Predicted effects of residue replacements in a nanobody against a Thiomonas surface antigen domain-containing protein

The target is the surface antigen domain-containing protein from Thiomonas.

Target sequence: MRHKSWFMAIATVAMVSTAWADNWMPVLKNTPLQRFSQADINQLSEEGAAFLGSDATLLEWRNPESRAGGSFKLIASNTQEGRLCKTFRVTLYTPRDPAKSARLRACRQPAGEWRLVP

Starting nanobody, numbered sequentially along the chain: EVQLVESGGGLVQPGGSLRLSCAASGYTKLIVRMGWYRQAPGKGREFVAAIRSSGSTNYADSVKGRFTISRDNSKNTVYLQMNSLRAEDTAVYYCAAAVLFSSTPDYWGQGTQVTVSS

Folding the sequences together gives this model.
């Protein structure tokens, strides 16, 4: 984007800082994400990026060391403000925690990268 | 829910060195990448260096061989060691963090000034 978010805002800090990222975090609190190790978080991030960047409608994964895992399931795909957006369900589990799901949304940015959105 | 605080900026002569630090606090579990961007007067914000939670790093071509990014595994702190500083490195340096599947930063620090001047 040629326009810097802080450039357009009178509140120089608030435009970029946290408003968009924080809106999706509460939905993840109802999953066993807090029990994931750093390795589990890294794999979740990689598998999610692979899911978003592909034509897949379902991706399942598991960390063989921790046996934590999850899945990504496409719910909807649409265009919003000229950007491709995907709404998908993330399901997470650990050996001690039953599977729990949350709904997330991500939109593709001009350079082809993905960002979680409200 | 994530705050980034930079420190270590200052005035230095060409050829000198500085070490920047960025401490992350709040809900840091989802951070999968931290790094540094910089903005010189009258220019856009540009990428400098990043480190993934896996430990892998990448750098802008303009700083390769002179700057080193590292991470303290016992703390949510990343460092930027800047050696062989040049006048062109004068900028406000911003710490940035990306969560989960995002390839662009979700959180930004307030910035720290680095001035390279004889």
């Amino acid at each position: 984007m040629r326009h810097k978010s802080w450039f357009m805002a009178i509140a120089t800090v608030a435009m970029v800082s946290t408003a968009w990222a924080d809106n999706w975090m509460p939905v993840l609190k109802n999953t066993p994400l807090q029990r994931f190790s750093q390795a589990d978080i890294n794999q979740l991030s990689e598998e999610g990026a692979a899911f978003l960047g592909s034509d897949a409608t379902l991706l399942e994964w598991r960390n063989p060391e921790s046996r934590a895992g999850g899945s990504f399931k496409l719910i909807a795909s649409n265009t919003q403000e000229g950007r491709l957006c995907k709404t998908f369900r993330v399901t997470l589990y650990t050996p001690r925690d039953p599977a729990k799901s949350a709904r997330l949304r991500a939109c593709r940015q001009p350079a082809g990268e993905w960002r979680l959105v409200p | 829910e994530v705050q980034l605080v930079e420190s270590g900026g200052g005035l230095v002569q060409p050829g000198g060195s500085l070490r920047l630090s960025c401490a992350a606090s709040g809900y840091t579990k989802l951070i999968v990448r931290m790094g540094w961007y910089r903005q010189a007067p009258g220019k856009g914000r540009e990428f400098v260096a990043a480190i993934r939670s896996s430990g892998s790093t990448n750098y802008a071509d303009s700083v390769k061989g002179r700057f080193t990014i590292s991470r303290d595994n016992s703390k949510n702190t990343v460092y930027l060691q800047m050696n062989s500083l040049r006048a062109e490195d004068t900028a406000v340096y911003y710490c940035a963090a990306a969560v989960l599947f995002s390839s662009t930063p979700d959180y930004w620090g307030q910035g720290t000034q680095v001035t390279v001047s004889s």

Every structure and binding effect reported here is computed, and none has been measured.

1. If the binder is given K29Y and S103N, it is predicted to bind the target better. Binder position 29 lies in the first loop, CDR1. Its lysine touches target Gln34, Phe36 and Ile41 and hydrogen-bonds to the backbone of Phe36; the tyrosine rests on target Leu33 and Gln34 instead. In CDR3, Ser103 contacts target Glu113 and shares a backbone hydrogen bond with Trp114, whereas Asn103 keeps no lasting contact. The whole binder also shifts. An aromatic ring probably suits Leu33 better than a charged chain does, but the two replacements are not separated. Both are carried forward.

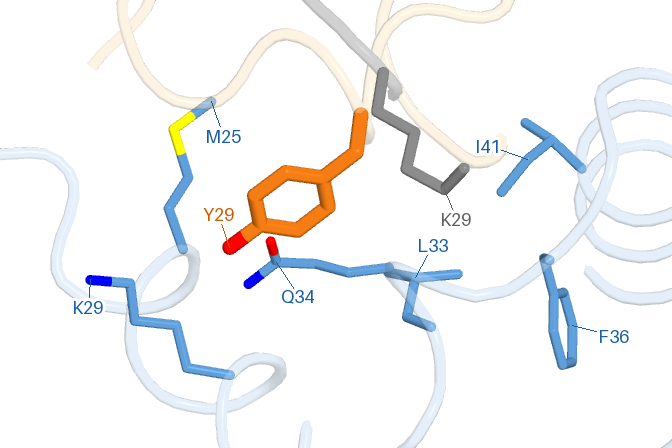
Close-up of K29Y, with the old side chain gray, the new one orange and target residues Met25, Lys29, Leu33, Gln34, Phe36 and Ile41 blue. These views use one predicted model apiece and draw its polar contacts as dashes; the text follows the consensus of the predictions, so the two can differ.

2. If Y29T and V32S are made together, the binder is predicted to bind the target much worse. In the best design so far, Tyr29 covers target Leu33 and Gln34, and Val32, also in CDR1, sits against target Ser45. With both replaced, the model finds no dependable placement for the binder. Both new side chains are smaller and carry a hydroxyl group, so lost nonpolar surface is a likely reason, though the shares of the two cannot be told apart. Neither is kept.

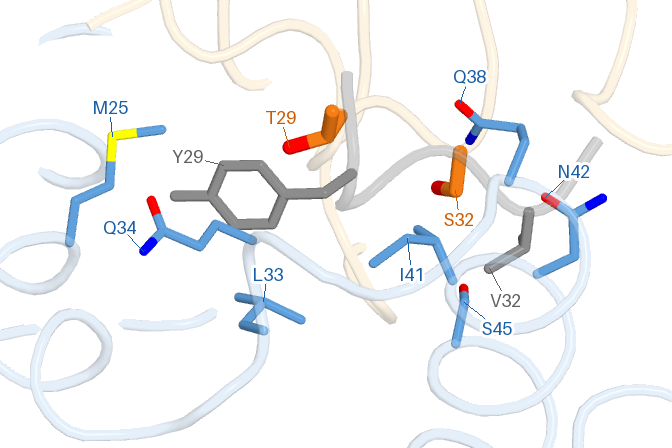
Close-up of Y29T and V32S, with target residues Met25, Leu33, Gln34, Gln38, Ile41, Asn42 and Ser45.

3. As for Y29R with F101Y, the binder ends up binding much worse in the prediction. Phe101, in CDR3, fills a largely nonpolar pocket formed by target Leu44, Ser45, Gly48, Leu52, Phe72, Phe88 and Leu116, and its backbone hydrogen-bonds to Ser45. The variant has no reliable modelled pose, so its new contacts cannot be read. Arginine brings a charge to position 29 and tyrosine brings a hydroxyl to a greasy pocket; either could plausibly hurt, and this variant does not say which does. The best design so far is unchanged.

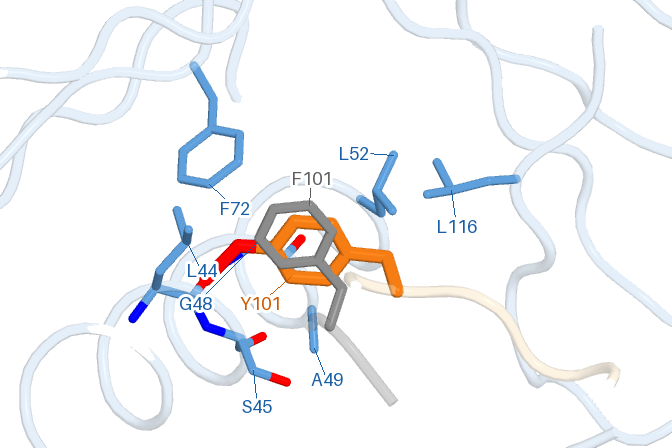
Close-up of F101Y, with target residues Leu44, Ser45, Gly48, Ala49, Leu52, Phe72 and Leu116.

4. After Y27E, the binder is predicted to bind the target more loosely. Tyr27, in CDR1, lies against target Met25, Pro26 and Lys29, and Glu27 keeps only Met25. The pose moves: binder Tyr29 gains a hydrogen bond to target Gln34, while Leu30 leaves Trp24 and Leu100 leaves Leu44. Glutamate has no aromatic ring to spread over Met25 and Pro26, which probably matters more than any attraction to the positively charged Lys29. The tyrosine stays.

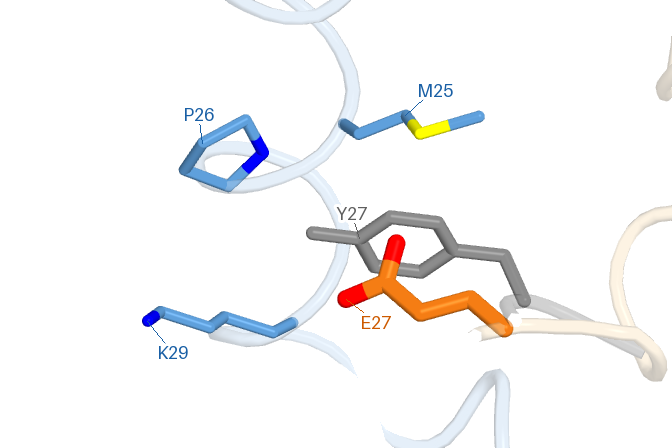
Close-up of Y27E, with target residues Met25, Pro26 and Lys29.

5. If the binder is given Y29H and T104G, it is expected to bind the target much worse. His29 makes only faint contact with target Leu33, Gln34, Gln38 and Ile41. In CDR3, Thr104 hydrogen-bonds to target Arg115, and Gly104, having no side chain, cannot replace that bond. The pose shifts, and Tyr27 loses Pro26 even as Leu100 picks up Trp24. Weaker contact at both positions is consistent with the large loss, which belongs to the pair. Neither replacement is carried forward.

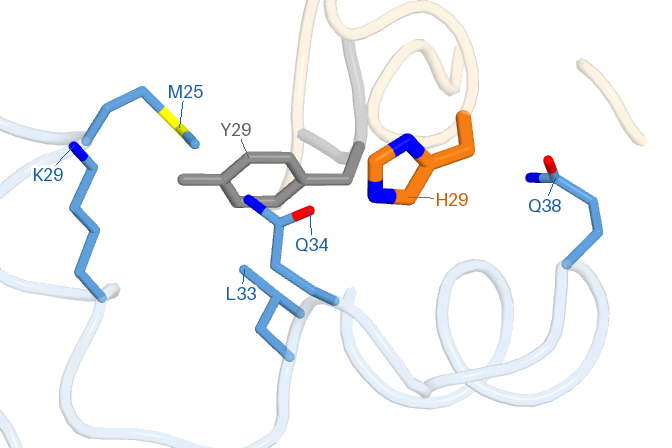
Close-up of Y29H, with target residues Met25, Lys29, Leu33, Gln34 and Gln38.

6. If Y27K and L30M are made, the binder is expected to bind the target far worse. Lys27 holds no steady contact where Tyr27 touches Met25, Pro26 and Lys29 of the target. Leu30, a CDR1 neighbour, lies on target Trp24 and Met25; Met30 keeps Met25 but trades Trp24 for Leu33. The binder shifts, and Leu100 loses Leu44. Placing a lysine near the target's own Lys29 probably adds repulsion, although the part played by L30M remains unknown. The best design so far stands.

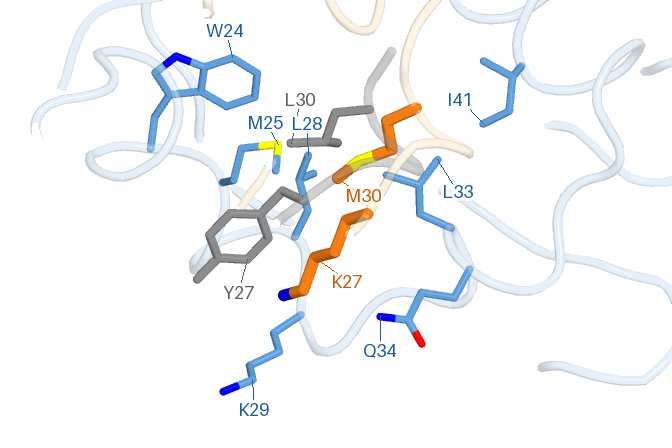
Close-up of L30M and Y27K, with target residues Trp24, Met25, Leu28, Lys29, Leu33, Gln34 and Ile41.

7. As for Y29S, the binder ends up binding much worse, according to the model. This variant changes position 29 alone, and the computed complex again lacks a trustworthy pose. Serine is small and polar, so it probably cannot cover target Leu33 and Gln34 as the tyrosine does. Losing this one aromatic side chain is therefore enough for a large predicted penalty. Tyr29 is retained.

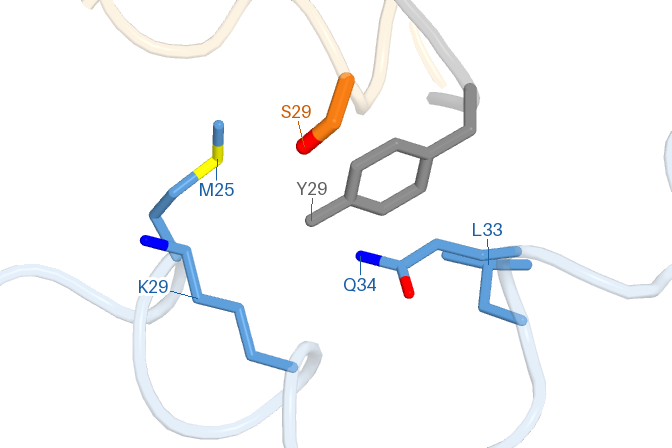
Close-up of Y29S, with target residues Met25, Lys29, Leu33 and Gln34.

8. After Y107W, the binder is predicted to bind the target much more loosely. Tyr107, near the end of CDR3, hydrogen-bonds to target Asp22 and rests on Met25. Trp107 still covers Met25 and adds Ala21, but the bond to Asp22 is gone. Elsewhere, Tyr27 loses Pro26 and Leu100 loses Ser45. The larger aromatic surface does not appear to compensate, and the missing polar link to Asp22 is a plausible reason. Tyr107 remains in place.

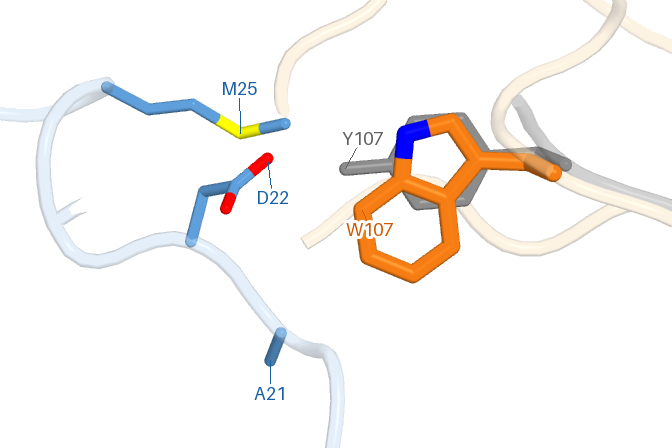
Close-up of Y107W, with target residues Ala21, Asp22 and Met25.

9. If the binder is given L30K, it is expected to bind the target much worse. Leu30 sits against target Trp24 and Met25, both largely nonpolar. With lysine there, no placement of the binder is predicted with confidence. Burying a positive charge beside these side chains is probably costly. The leucine is kept.

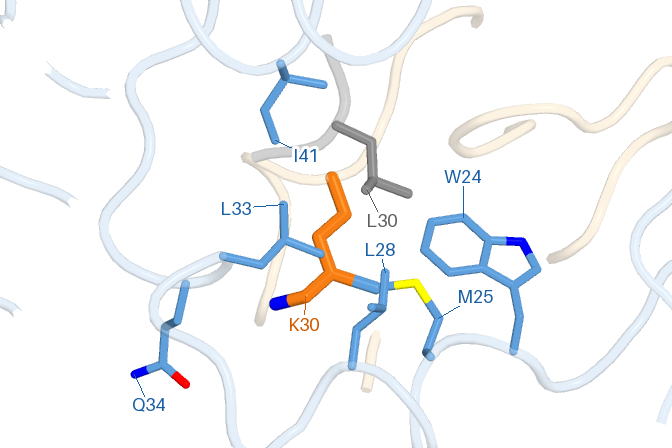
Close-up of L30K, with target residues Trp24, Met25, Leu28, Leu33, Gln34 and Ile41.

10. If S102L is made, the binder is predicted to bind the target far worse. Ser102, in CDR3, only grazes target Ser45, Trp114 and Arg115. Leu102 makes firmer contact with Arg115 and Leu116, yet the binder shifts: Tyr27 loses Pro26, Ser54 loses Asn42 and Lys75 loses Gln38. The bulkier side chain probably gains its local contact at the expense of the wider fit. The serine stays.

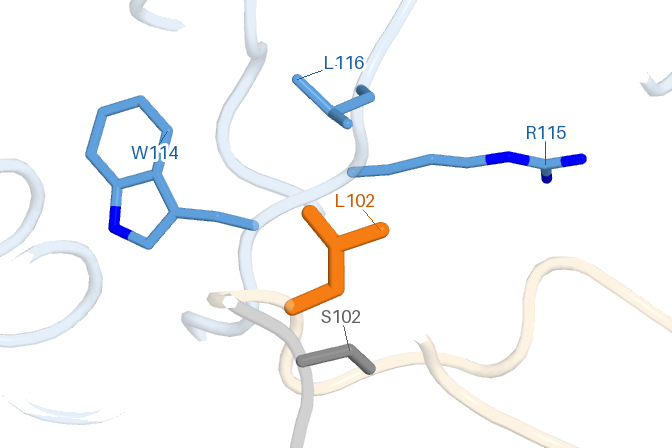
Close-up of S102L, with target residues Trp114, Arg115 and Leu116.

11. As for Y27H, the binder ends up binding worse in the prediction. His27 keeps target Met25 but gives up Pro26 and Lys29. Two contacts appear elsewhere, from Ser53 to Ile41 and from Arg71 to Gln38, without rescuing the result. Histidine is aromatic but smaller and more polar than tyrosine, so reduced coverage is the likely cause. Tyr27 is again retained.

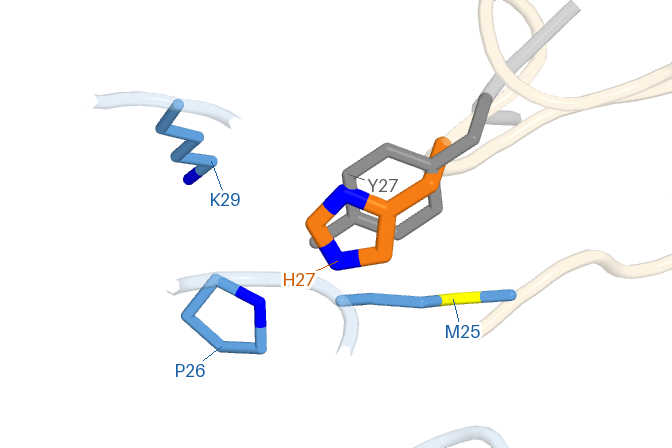
Close-up of Y27H, with target residues Met25, Pro26 and Lys29.

12. After F101W, the binder is predicted to bind the target much more loosely. Trp101 keeps every pocket contact of Phe101, adds target Leu104, and its side chain hydrogen-bonds to the backbone of Leu44 and Ser45. Away from the pocket, Val32 loses Ser45 and Ser54 loses Asn42. These contacts do not account for so large a drop; a tryptophan may simply be too big for the space. Phe101 is kept.

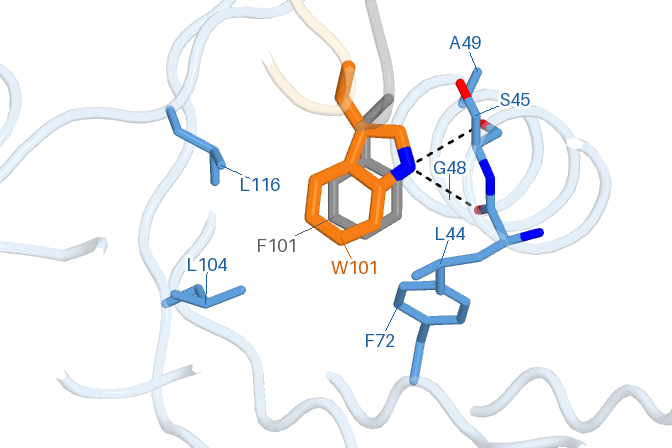
Close-up of F101W, with target residues Leu44, Ser45, Gly48, Ala49, Phe72, Leu104 and Leu116.

13. If the binder is given S102M and D106Y, it is expected to bind the target worse. Met102 reaches target Trp24, Arg115 and Leu116, which Ser102 does not firmly hold. Asp106, late in CDR3, forms a salt bridge with target Arg115; Tyr106 instead contacts and hydrogen-bonds to Asp22 and Trp24. The pose shifts, and Tyr27 loses Pro26 while Leu30 loses Trp24. Disturbed CDR1 contacts may outweigh the local gains, but the pair alone does not show which replacement is responsible. Neither is adopted.

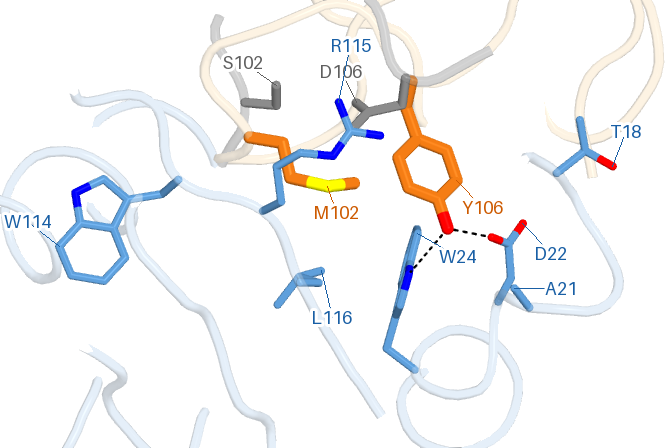
Close-up of D106Y and S102M, with target residues Thr18, Ala21, Asp22, Trp24, Trp114, Arg115 and Leu116.

14. If L100T is made, the binder is expected to bind the target much worse. Leu100, in CDR3, lies on target Leu44 and Ser45. The threonine variant yields no pose that can be relied on. Threonine is shorter and more polar, so it probably covers Leu44 poorly. The leucine remains.

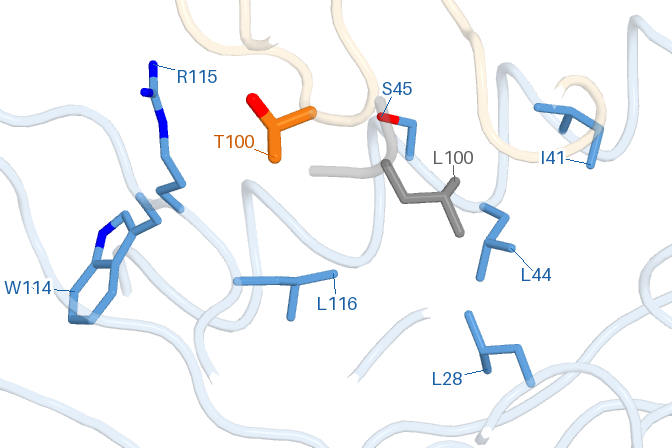
Close-up of L100T, the variant laid onto the earlier design's pose, with target residues Leu28, Ile41, Leu44, Ser45, Trp114, Arg115 and Leu116.

15. As for D106Y alone, the binder ends up binding better, as modelled. The salt bridge from Asp106 to target Arg115 disappears, as does Thr104's hydrogen bond to that residue. In exchange, Tyr106 covers Trp24 and Arg115 and hydrogen-bonds to Trp24 and to the backbone of Leu116. The aromatic ring probably gains more from this mixed surface than the single charge pair gave. Since D106Y helps alone but not alongside S102M, the methionine appears to be the harmful partner. D106Y is carried forward.

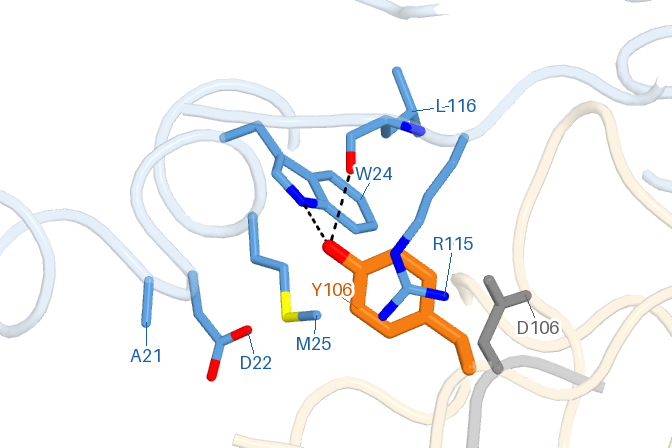
Close-up of D106Y, with target residues Ala21, Asp22, Trp24, Met25, Arg115 and Leu116.

16. After S102T, the binder is predicted to bind the target more loosely. Thr102 makes the same faint contacts as Ser102, with target Ser45, Glu113 and Trp114, and the only other change is that Tyr27 now touches target Lys29. These contacts do not explain the loss. The serine is kept.

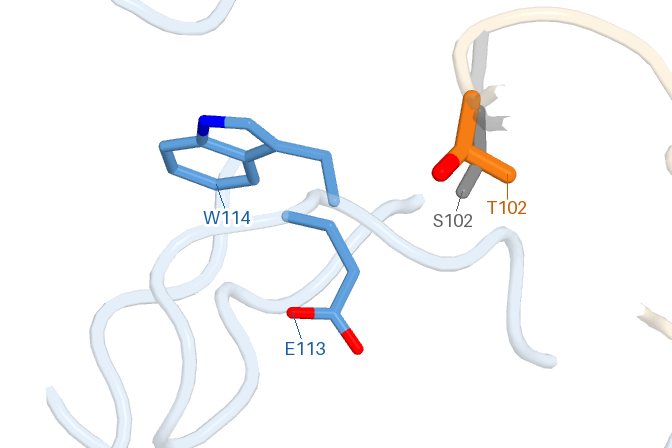
Close-up of S102T, with target residues Glu113 and Trp114.

The best design overall carries K29Y, S103N and D106Y. It is predicted to bind far better than the starting nanobody, with moderate confidence in the modelled interface.

Final nanobody: EVQLVESGGGLVQPGGSLRLSCAASGYTYLIVRMGWYRQAPGKGREFVAAIRSSGSTNYADSVKGRFTISRDNSKNTVYLQMNSLRAEDTAVYYCAAAVLFSNTPYYWGQGTQVTVSS

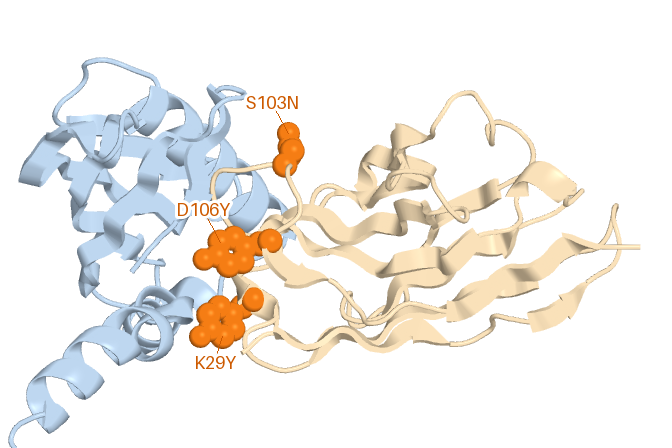
The whole final complex, with the target pale blue, the binder pale orange and the side chains that differ from the start shown as orange spheres.

The predictions favor a binder that meets this target with aromatic and nonpolar side chains, backed by a few well-placed hydrogen bonds. At the centre, position 101 favors phenylalanine for the pocket around Leu44, Leu52, Phe72 and Phe88; tryptophan is disfavored, and tyrosine remains in doubt because it is tried only with Y29R. Position 100 favors leucine against Leu44.

In CDR1, position 29 calls for tyrosine over Leu33 and Gln34. Serine fails there alone, while threonine, arginine and histidine fail in combinations. Position 27 also favors tyrosine, with glutamate and histidine both worse and lysine worse alongside L30M. Position 30 wants a nonpolar leucine near Trp24 and Met25, and a lysine there is strongly disfavored.

At the end of CDR3, tyrosine suits position 106, beside Trp24 and Arg115, and position 107, where it bonds to Asp22. Position 102 is best left as serine: leucine and threonine both lose, and methionine appears to. The value of S103N is unresolved, because it is only tried with K29Y. The main things to avoid are charge or small polar groups on the nonpolar CDR1 surface, and added bulk at positions 101 and 102, where more local contact does not bring better predicted binding.